The target is S100 calcium binding protein A13.

Target sequence: MAAEPLTELELAIETVVTTFFTFAKQEGQKGSLSTREFKELVTQQLPHLLKDVGSLDEKMKSLDINQDSELKFNEYWRLIGELAKEMKKKKGRKK

Starting nanobody, numbered sequentially along the chain: QVQLQESGGGLVQAGGSLRLSCAASGSSFSSLIMGWYRQAPGKQRELVAVINRVITLYADSVKGRFTISRDNAKNTVYLQMDSLRPEDTAVYYCNADDPLYDMKEYWGQGTQVTVSS

The predicted pose of the binder on its target:
Amino acid sequence: MAAEPLTELELAIETVVTTFFTFAKQEGQKGSLSTREFKELVTQQLPHLLKDVGSLDEKMKSLDINQDSELKFNEYWRLIGELAKEMKKKKGRKK
Amino acid sequence: QVQLQESGGGLVQAGGSLRLSCAASGSSFSSLIMGWYRQAPGKQRELVAVINRVITLYADSVKGRFTISRDNAKNTVYLQMDSLRPEDTAVYYCNADDPLYDMKEYWGQGTQVTVSS
């Protein structure tokens, strides 16, 4: 049976998921991002939303709950949620 | 379930080009994260290039010389290899990950690429 096409919102969610795993394929554990992979992902794919973050090393450390220098999907998803919350705050406030 | 079939390998002179193809059978091709790995004798298998619906990434050693692409209508991923060097000699493997269904990993049988000087 042919599946219906994904909606725009479903495609957006798919993009968030597949981006994580695409960058995670490059080295180390395929189900998590190394520090290098995290920095590459942020630099290439989130340069505008994370430009105000000071050190990406410190951001990685804040997200990495068990401090094993690998970012798991749940930790990455928390970052996505933080970004969405920041976008909502900016839209709710005029400069 | 995904099955992968590589083709296009062979012998080529340094400076030449080859195009590898990887045909995938199974559902959900457009959502797969697909890529090419290579393994030279006595070395670890290494990532060459990876593609998903929106992103391509390349190993530093092949940037500017290799291009990964895909054709969703044909369920096929390509690796265009230009400016080949003897150090590109390896078995090239097609790989696919399905991130939406338990991260099942699929591998092709490999195709030999030999670059002579």
């Amino acid at each position: 049976m042919a599946a219906e096409p994904l909606t725009e919102l479903e495609l957006a969610i798919e993009t968030v998921v597949t981006t994580f795993f695409t960058f995670a394929k490059q080295e180390g554990q395929k189900g998590s991002l190394s520090t290098r992979e995290f920095k590459e992902l942020v630099t290439q794919q989130l340069p505008h939303l994370l430009k105000d973050v000071g050190s990406l090393d410190e951001k990685m450390k804040s997200l990495d709950i068990n401090q094993d220098s690998e970012l798991k999907f749940n930790e990455y998803w928390r970052l996505i949620g933080e970004l969405a919350k920041e976008m909502k705050k900016k839209k709710g406030r005029k400069k | 379930q995904v099955q992968l079939q590589e083709s296009g390998g062979g012998l080529v002179q340094a400076g030449g080009s080859l195009r590898l193809s990887c045909a995938a059978s199974g559902s959900s091709f457009s959502s797969l994260i697909m890529g090419w790995y290579r393994q030279a004798p006595g070395k670890q298998r290494e990532l060459v290039a990876v593609i998903n619906r929106v992103i391509t990434l390349y190993a530093d050693s092949v940037k500017g010389r290799f291009t990964i692409s895909r054709d969703n209508a044909k369920n096929t991923v390509y690796l265009q290899m230009d400016s080949l060097r003897p150090e590109d000699t390896a078995v090239y493997y097609c790989n696919a990950d399905d991130p939406l269904y338990d991260m099942k990993e699929y591998w092709g049988q490999g195709t030999q690429v030999t670059v002579s000087s």

Every structure and effect described here comes from a computer prediction of the interface, not from a measurement.

## Variant 1: positions 33 and 100

What happens when the binder takes Ile33Asn in CDR1 and Leu100Ile in CDR3?

Result: The variant ranks lower than the starting design, which remains the current lead. Ile33 lies against the target's Thr18, Phe21, Thr22 and Lys25, whereas Asn33 offers only a hydrogen bond to Thr22. Ile100 keeps leucine's contacts with target Glu14 and Val17 and adds Thr18. The lost nonpolar cover at 33 is the likelier cost.

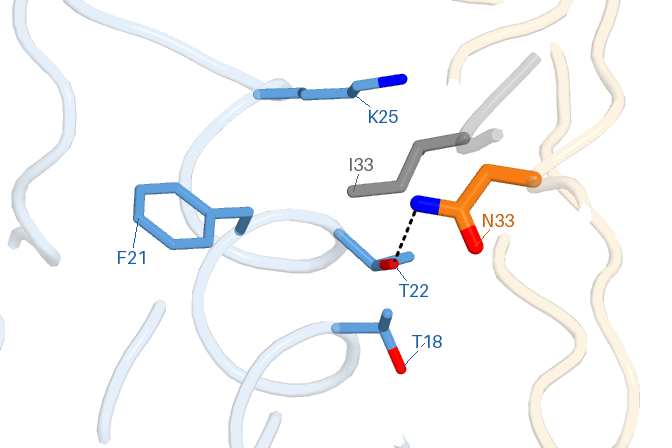
Ile33Asn beside target Thr18, Phe21, Thr22 and Lys25, with the old side chain gray, the new one orange and target residues blue. In every panel, a dashed line is a polar contact in that particular model; only those that persist from model to model count as bonds in the text.

## Variant 2: positions 57 and 97

How does the binder fare with Leu57Gln in CDR2 and Asp97Trp in CDR3?

Result: Computed binding goes down sharply. In the lead, Leu57 rests on the target's Thr22, Phe23 and Gln26, and Asp97 forms a salt bridge with its Lys25. The variant has no reliable placement, but glutamine plausibly suits the phenylalanine ring less well, and tryptophan cannot pair with a charge.

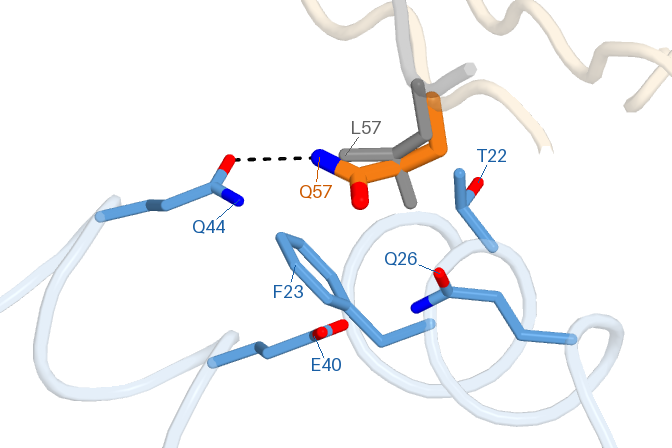
Leu57Gln near target Thr22, Phe23 and Gln26.

## Variant 3: positions 33 and 55

What follows from Ile33Thr together with Ile55Ser in CDR2?

Result: The calculation strongly disfavors the pair and cannot settle on a bound arrangement. Ile33 normally covers the patch around target Phe21, while Ile55 touches target Thr19, Phe23 and Gln45. Shrinking both to polar residues may strip away too much nonpolar surface at once.

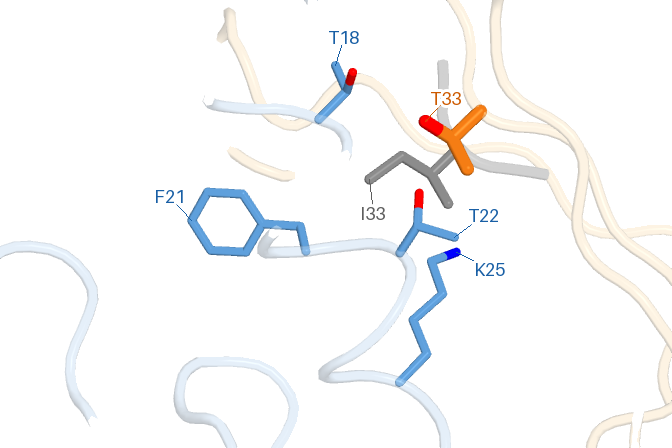
Ile33Thr with target Thr18, Phe21, Thr22 and Lys25.

## Variant 4: positions 53 and 55

What do the CDR2 swaps Arg53Ile and Ile55Gln do?

Result: This variant ranks worse, and its position on the target is uncertain. Arg53 makes a salt bridge with target Glu14 and hydrogen bonds to Thr15 and the Leu11 backbone. An isoleucine side chain can do none of this, though glutamine beside target Phe23 may share the blame.

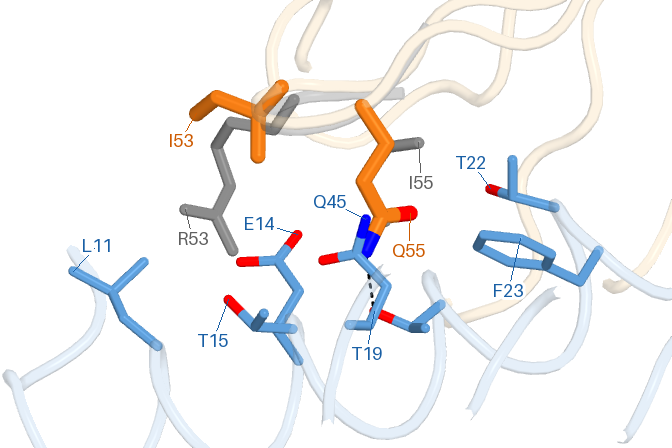
Arg53Ile and Ile55Gln near target Glu14, Thr15, Phe23 and Gln45.

## Variant 5: positions 52 and 101

Where do Asn52Asp in CDR2 and Tyr101Phe in CDR3 leave the design?

Result: It ranks higher and becomes the current lead, carrying both swaps forward. Asp52 preserves asparagine's hydrogen bond to target Thr22 and also nestles against that residue. A carboxylate is a good acceptor for a threonine hydroxyl, which may help. Neither aromatic residue at 101 touches the target consistently here, but credit cannot be divided.

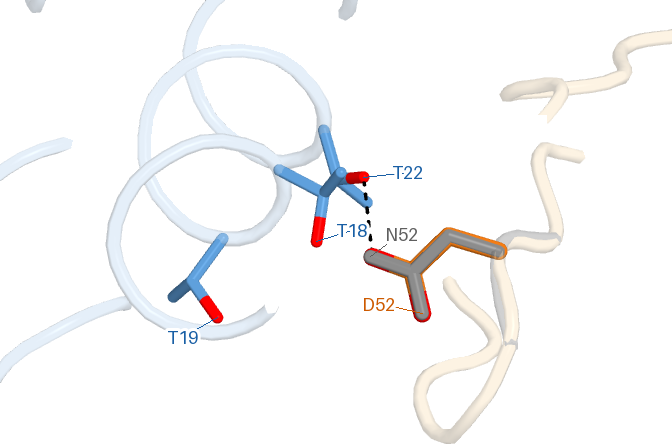
Asn52Asp beside target Thr18, Thr19 and Thr22.

## Variant 6: positions 55 and 103

What is the effect of Ile55Thr with Met103Leu in CDR3?

Result: The pair is predicted to diminish binding. Thr55 retains target Phe23 but gives up isoleucine's contacts with Thr19, Thr22 and Gln45. Leu103 meets target Phe21 as methionine does, so the visible loss is at 55, where the shorter branch covers less and gains no hydrogen bond.

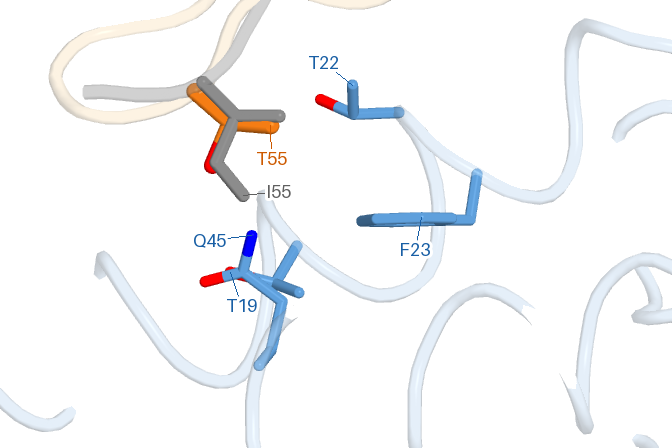
Ile55Thr with target Thr19, Thr22, Phe23 and Gln45.

## Variant 7: positions 35 and 97

How does the calculation judge Gly35Glu in CDR1 with Asp97Tyr?

Result: The variant ranks far lower. Tyr97 reaches target Phe21 but forfeits aspartate's salt bridges to Lys25 and Lys30. Glu35 bridges to Lys25, which glycine only grazes, as does the binder's Glu105, while its Tyr37 and Val50 lose contact with that lysine. Apparently, charge supplied from elsewhere does not make up for the disturbance.

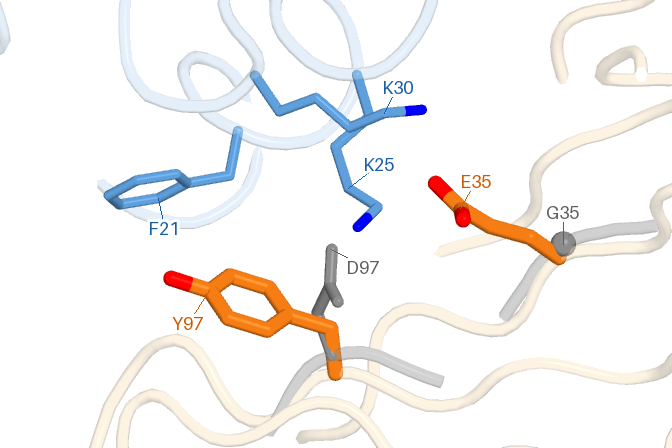
Gly35Glu and Asp97Tyr around target Phe21, Lys25 and Lys30.

## Variant 8: positions 31 and 55

What comes of Ser31Ile in CDR1 plus Ile55Pro?

Result: Computed binding drops steeply, and no dependable complex emerges. Ser31 only brushes target Glu14, whereas Ile55 has a substantial footprint around target Phe23. Proline restricts the backbone and could distort CDR2, although isoleucine near an acidic residue may also hurt.

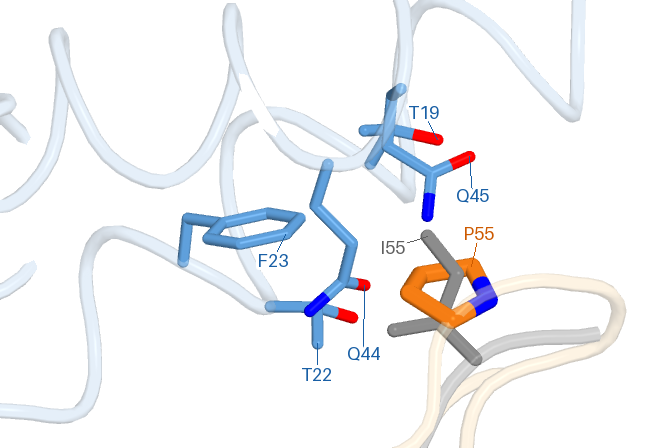
Ile55Pro near target Thr19, Thr22, Phe23 and Gln45.

## Variant 9: positions 28 and 100

What about Ser28Phe in CDR1 with Leu100Ile?

Result: The ranking is about level, so the lead stays. Neither residue at 28 holds on to the target. Ile100 touches target Glu14, Val17 and Thr18, where this lead's Leu100 has no stable contact, yet the added contact brings no clear gain.

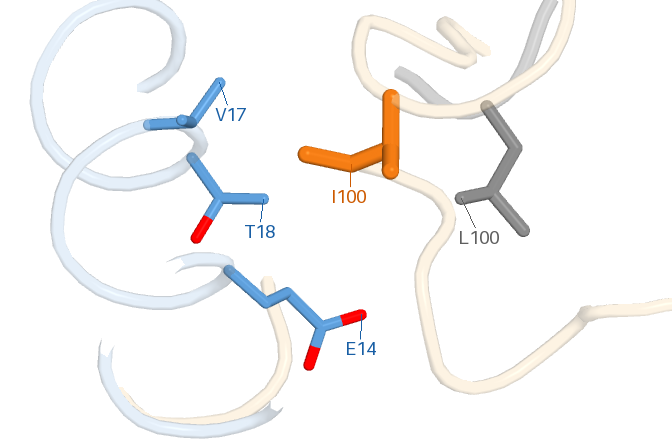
Leu100Ile beside target Glu14, Val17 and Thr18.

## Variant 10: positions 99 and 103

How does CDR3 respond to Pro99Val and Met103Gly?

Result: These swaps are predicted to boost binding, and both enter the new lead. Pro99 only skims target Thr18, but Val99 sits against Phe21, taking over a contact that disappears with Met103. The binder also gains a hydrogen bond from Ser31 to target Glu14 and a salt bridge from Glu105 to Lys25, while Asn95 loses its bond to that lysine. Replacing proline and adding glycine may let the loop settle more comfortably.

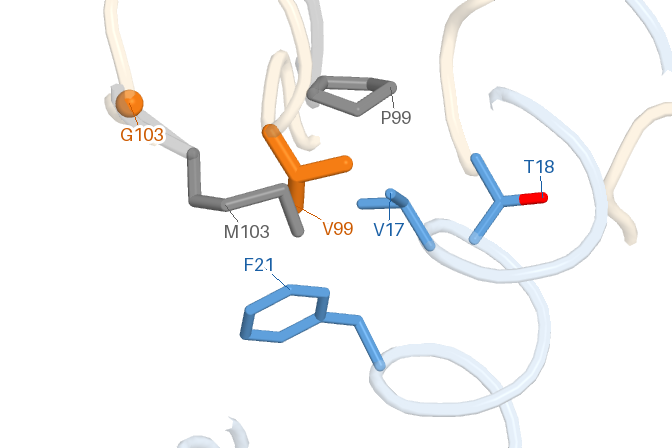
Pro99Val and Met103Gly with target Val17, Thr18 and Phe21.

## Variant 11: positions 31 and 57

What do two methionines, Ser31Met and Leu57Met, bring?

Result: The design ranks worse. Met31 touches target Leu6 and Glu14 but sacrifices serine's hydrogen bond to Glu14. Met57 meets target Thr22, Phe23 and Gln26 just as leucine does. The missing bond or the greater flexibility of methionine could be responsible.

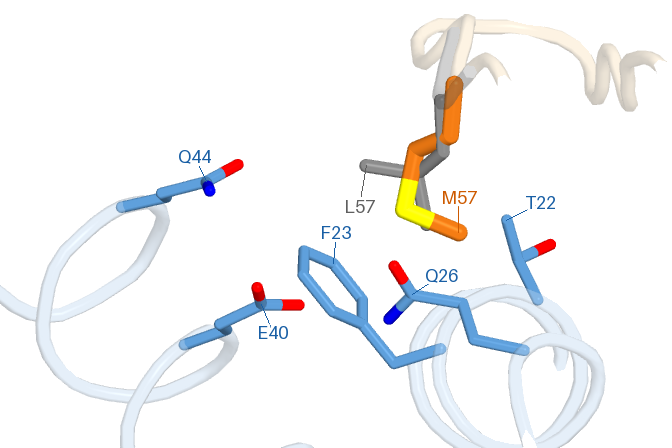
Leu57Met near target Thr22, Phe23 and Gln26.

## Variant 12: positions 31 and 100

What happens with Ser31Gly and Leu100Ile?

Result: Computed binding is essentially unchanged, and neither swap is kept. Gly31 loses the hydrogen bond to target Glu14, while Ile100 matches this lead's Leu100 against Glu14, Val17 and Thr18. Serine's bond therefore looks dispensable, which weakens it as the explanation for the methionine variant.

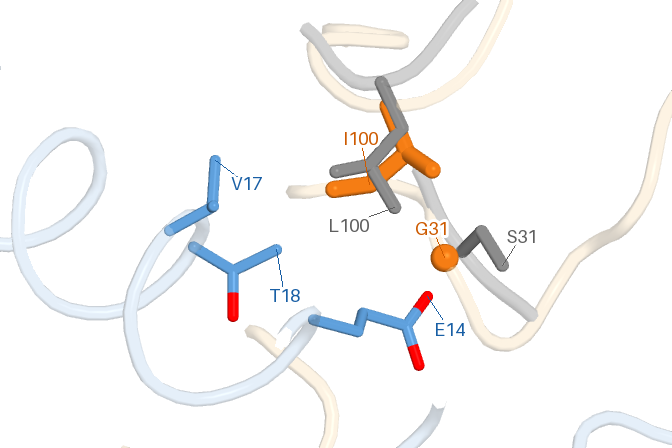
Ser31Gly and Leu100Ile with target Glu14, Val17 and Thr18.

## Variant 13: positions 28 and 55

How do Ser28Tyr and Ile55Ser work together?

Result: The variant ranks about the same, leaving the lead in place. Ser55 loses target Thr19 and Thr22 but keeps Phe23 and hydrogen bonds to Gln45. Unlike serine, Tyr28 reaches the target, touching Ala3 and Leu6 and bonding to the Glu4 backbone. These gains may offset the lost packing, so isoleucine at 55 is not indispensable.

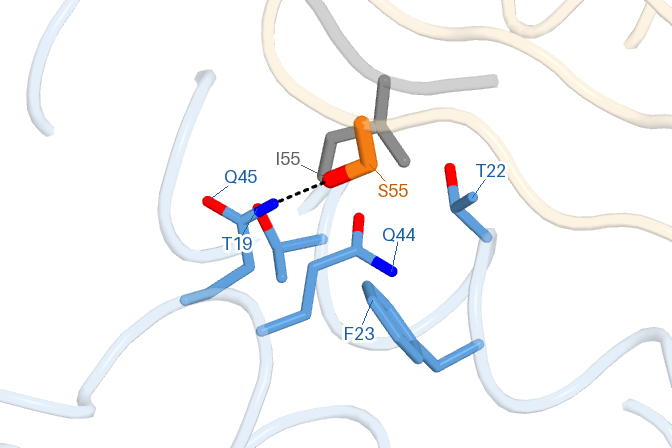
Ile55Ser beside target Thr19, Thr22, Phe23 and Gln45.

## Variant 14: positions 31 and 100

What does Ser31His do alongside Leu100Ile?

Result: The calculation favors this pair, and both swaps join the lead. His31 keeps a hydrogen bond to target Glu14 while its ring lies against Leu6 and Glu14. Ile100 has the same partners as leucine. Histidine, which combines packing with a hydrogen bond donor, is the likelier contributor, since glycine in the same pairing gives no gain.

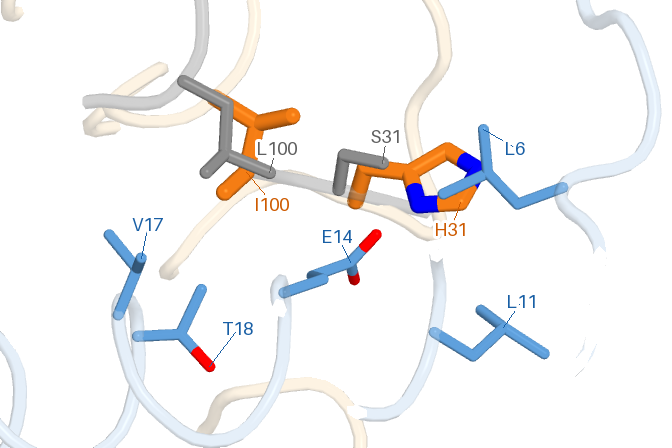
Ser31His and Leu100Ile near target Leu6, Glu14, Val17 and Thr18.

## Variant 15: positions 28 and 102

Where do Ser28Gly and Asp102Thr in CDR3 place the design?

Result: It ranks about even with the lead, which stays. Gly28 drops a faint contact with target Met1, and neither residue at 102 engages the target steadily. The binder's Glu105 loses its salt bridge to target Lys25 at no evident cost.

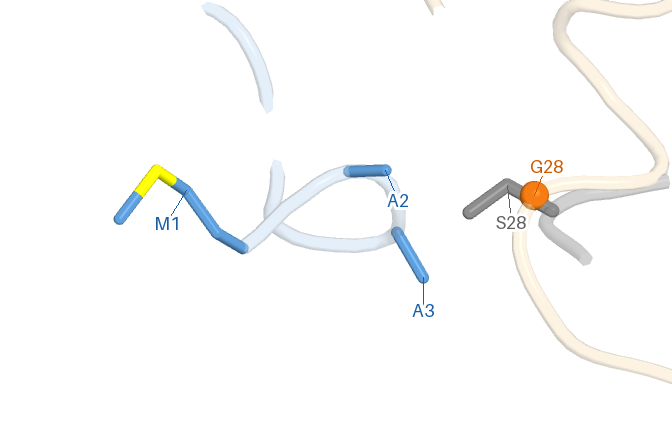
Ser28Gly near target Met1, Ala2 and Ala3.

## Variant 16: positions 34 and 54

What follows from Met34Ile in CDR1 and Val54His in CDR2?

Result: Computed binding holds steady, and the swaps are not adopted. Position 34 makes no lasting target contact either way. His54 leans on and hydrogen bonds to target Thr15, which valine hardly reaches. However, the binder's Arg53 loses its bond to the target's Leu11 backbone, so the changes may cancel.

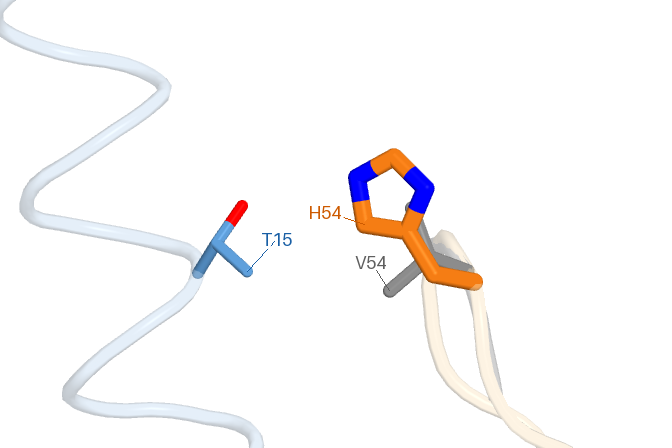
Val54His beside target Thr15.

## Variant 17: positions 100 and 105

How does the binder fare with Ile100His and Glu105Gln in CDR3?

Result: The pair is disfavored. His100 touches target Leu6 and bonds to Glu14, but abandons isoleucine's contacts with Val17 and Thr18. Neutral Gln105 cannot keep the salt bridge to target Lys25. Because that bridge has already vanished once without penalty, leaving the Val17 patch may matter more.

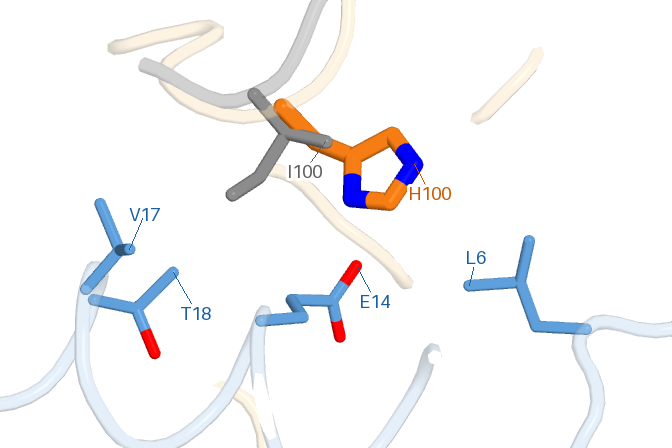
Ile100His with target Leu6, Glu14, Val17 and Thr18.

## Variant 18: positions 31 and 100

What do two phenylalanines, His31Phe and Ile100Phe, do?

Result: Computed binding goes down. Phe31 adds contact with target Leu11 but cannot hydrogen bond to Glu14. Phe100 trades target Val17 and Thr18 for Leu6, and the binder's Arg53 loses its hold on Leu11. The two large rings may crowd this end of the site.

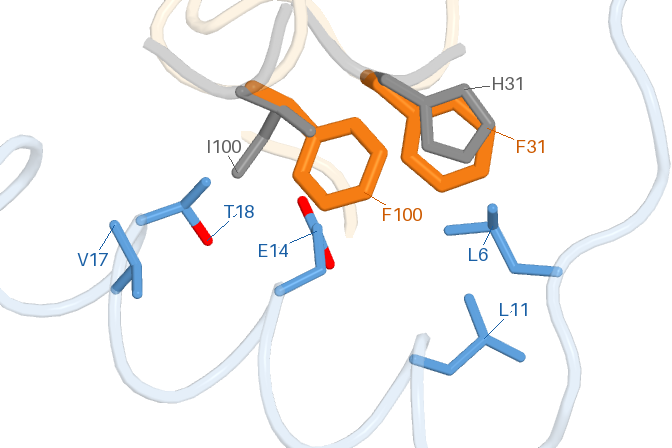
His31Phe and Ile100Phe around target Leu6, Leu11, Glu14, Val17 and Thr18.

## Variant 19: positions 53 and 100

What is the effect of Arg53Ala with Ile100Leu?

Result: The variant ranks lower. Ala53 is too short to replace arginine's links to target Leu11, Glu14 and Thr15. Leu100 keeps only Glu14, losing Val17 and Thr18. Since leucine serves adequately in earlier leads, the missing arginine is the more probable cause.

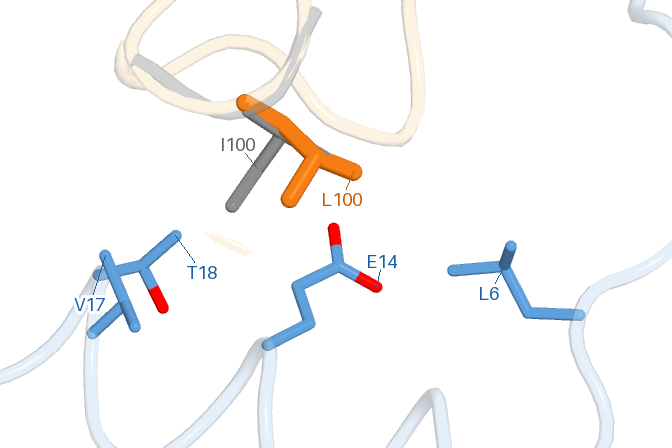
Ile100Leu beside target Leu6, Glu14, Val17 and Thr18.

## The resulting design

The best design is variant 14, carrying Ser31His, Asn52Asp, Pro99Val, Leu100Ile, Tyr101Phe and Met103Gly. It ranks far higher than the start, and its interface is predicted with moderate confidence.

Final sequence: QVQLQESGGGLVQAGGSLRLSCAASGSSFSHLIMGWYRQAPGKQRELVAVIDRVITLYADSVKGRFTISRDNAKNTVYLQMDSLRPEDTAVYYCNADDVIFDGKEYWGQGTQVTVSS

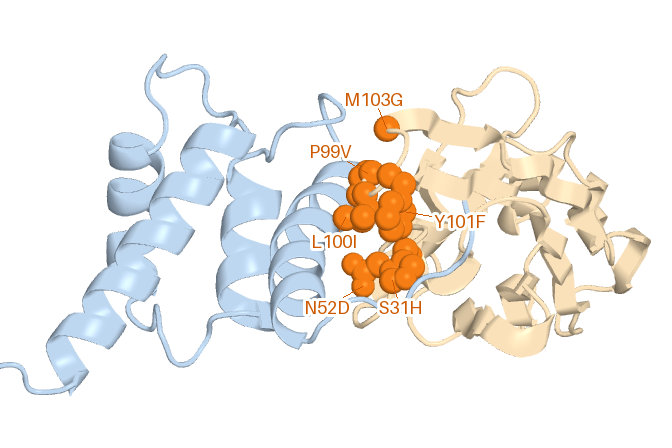
The final complex, with the target pale blue, the binder pale orange and side chains that differ from the start as orange spheres.

## What the target wants

The predictions favor aliphatic side chains along the target's helical face: binder Ile33 and Val99 around Phe21, Ile55 and Leu57 around Phe23, and Ile100 at Val17 and Thr18. Polar partners complete the interface, with binder Arg53 and His31 at target Glu14, Asp52 at Thr22, and Asp97, supported by Glu105, at Lys25. Binder positions 28, 34, 54 and 102 appear more tolerant.

Because every swap comes paired, the cautions are inferences. The predictions disfavor removing Arg53, putting aromatics at 97 or 100, making 33 or 57 polar, and placing large nonpolar residues at 31. Replacing Ile55 usually accompanies a lower rank, and the one exception, serine, comes with new contacts there and elsewhere.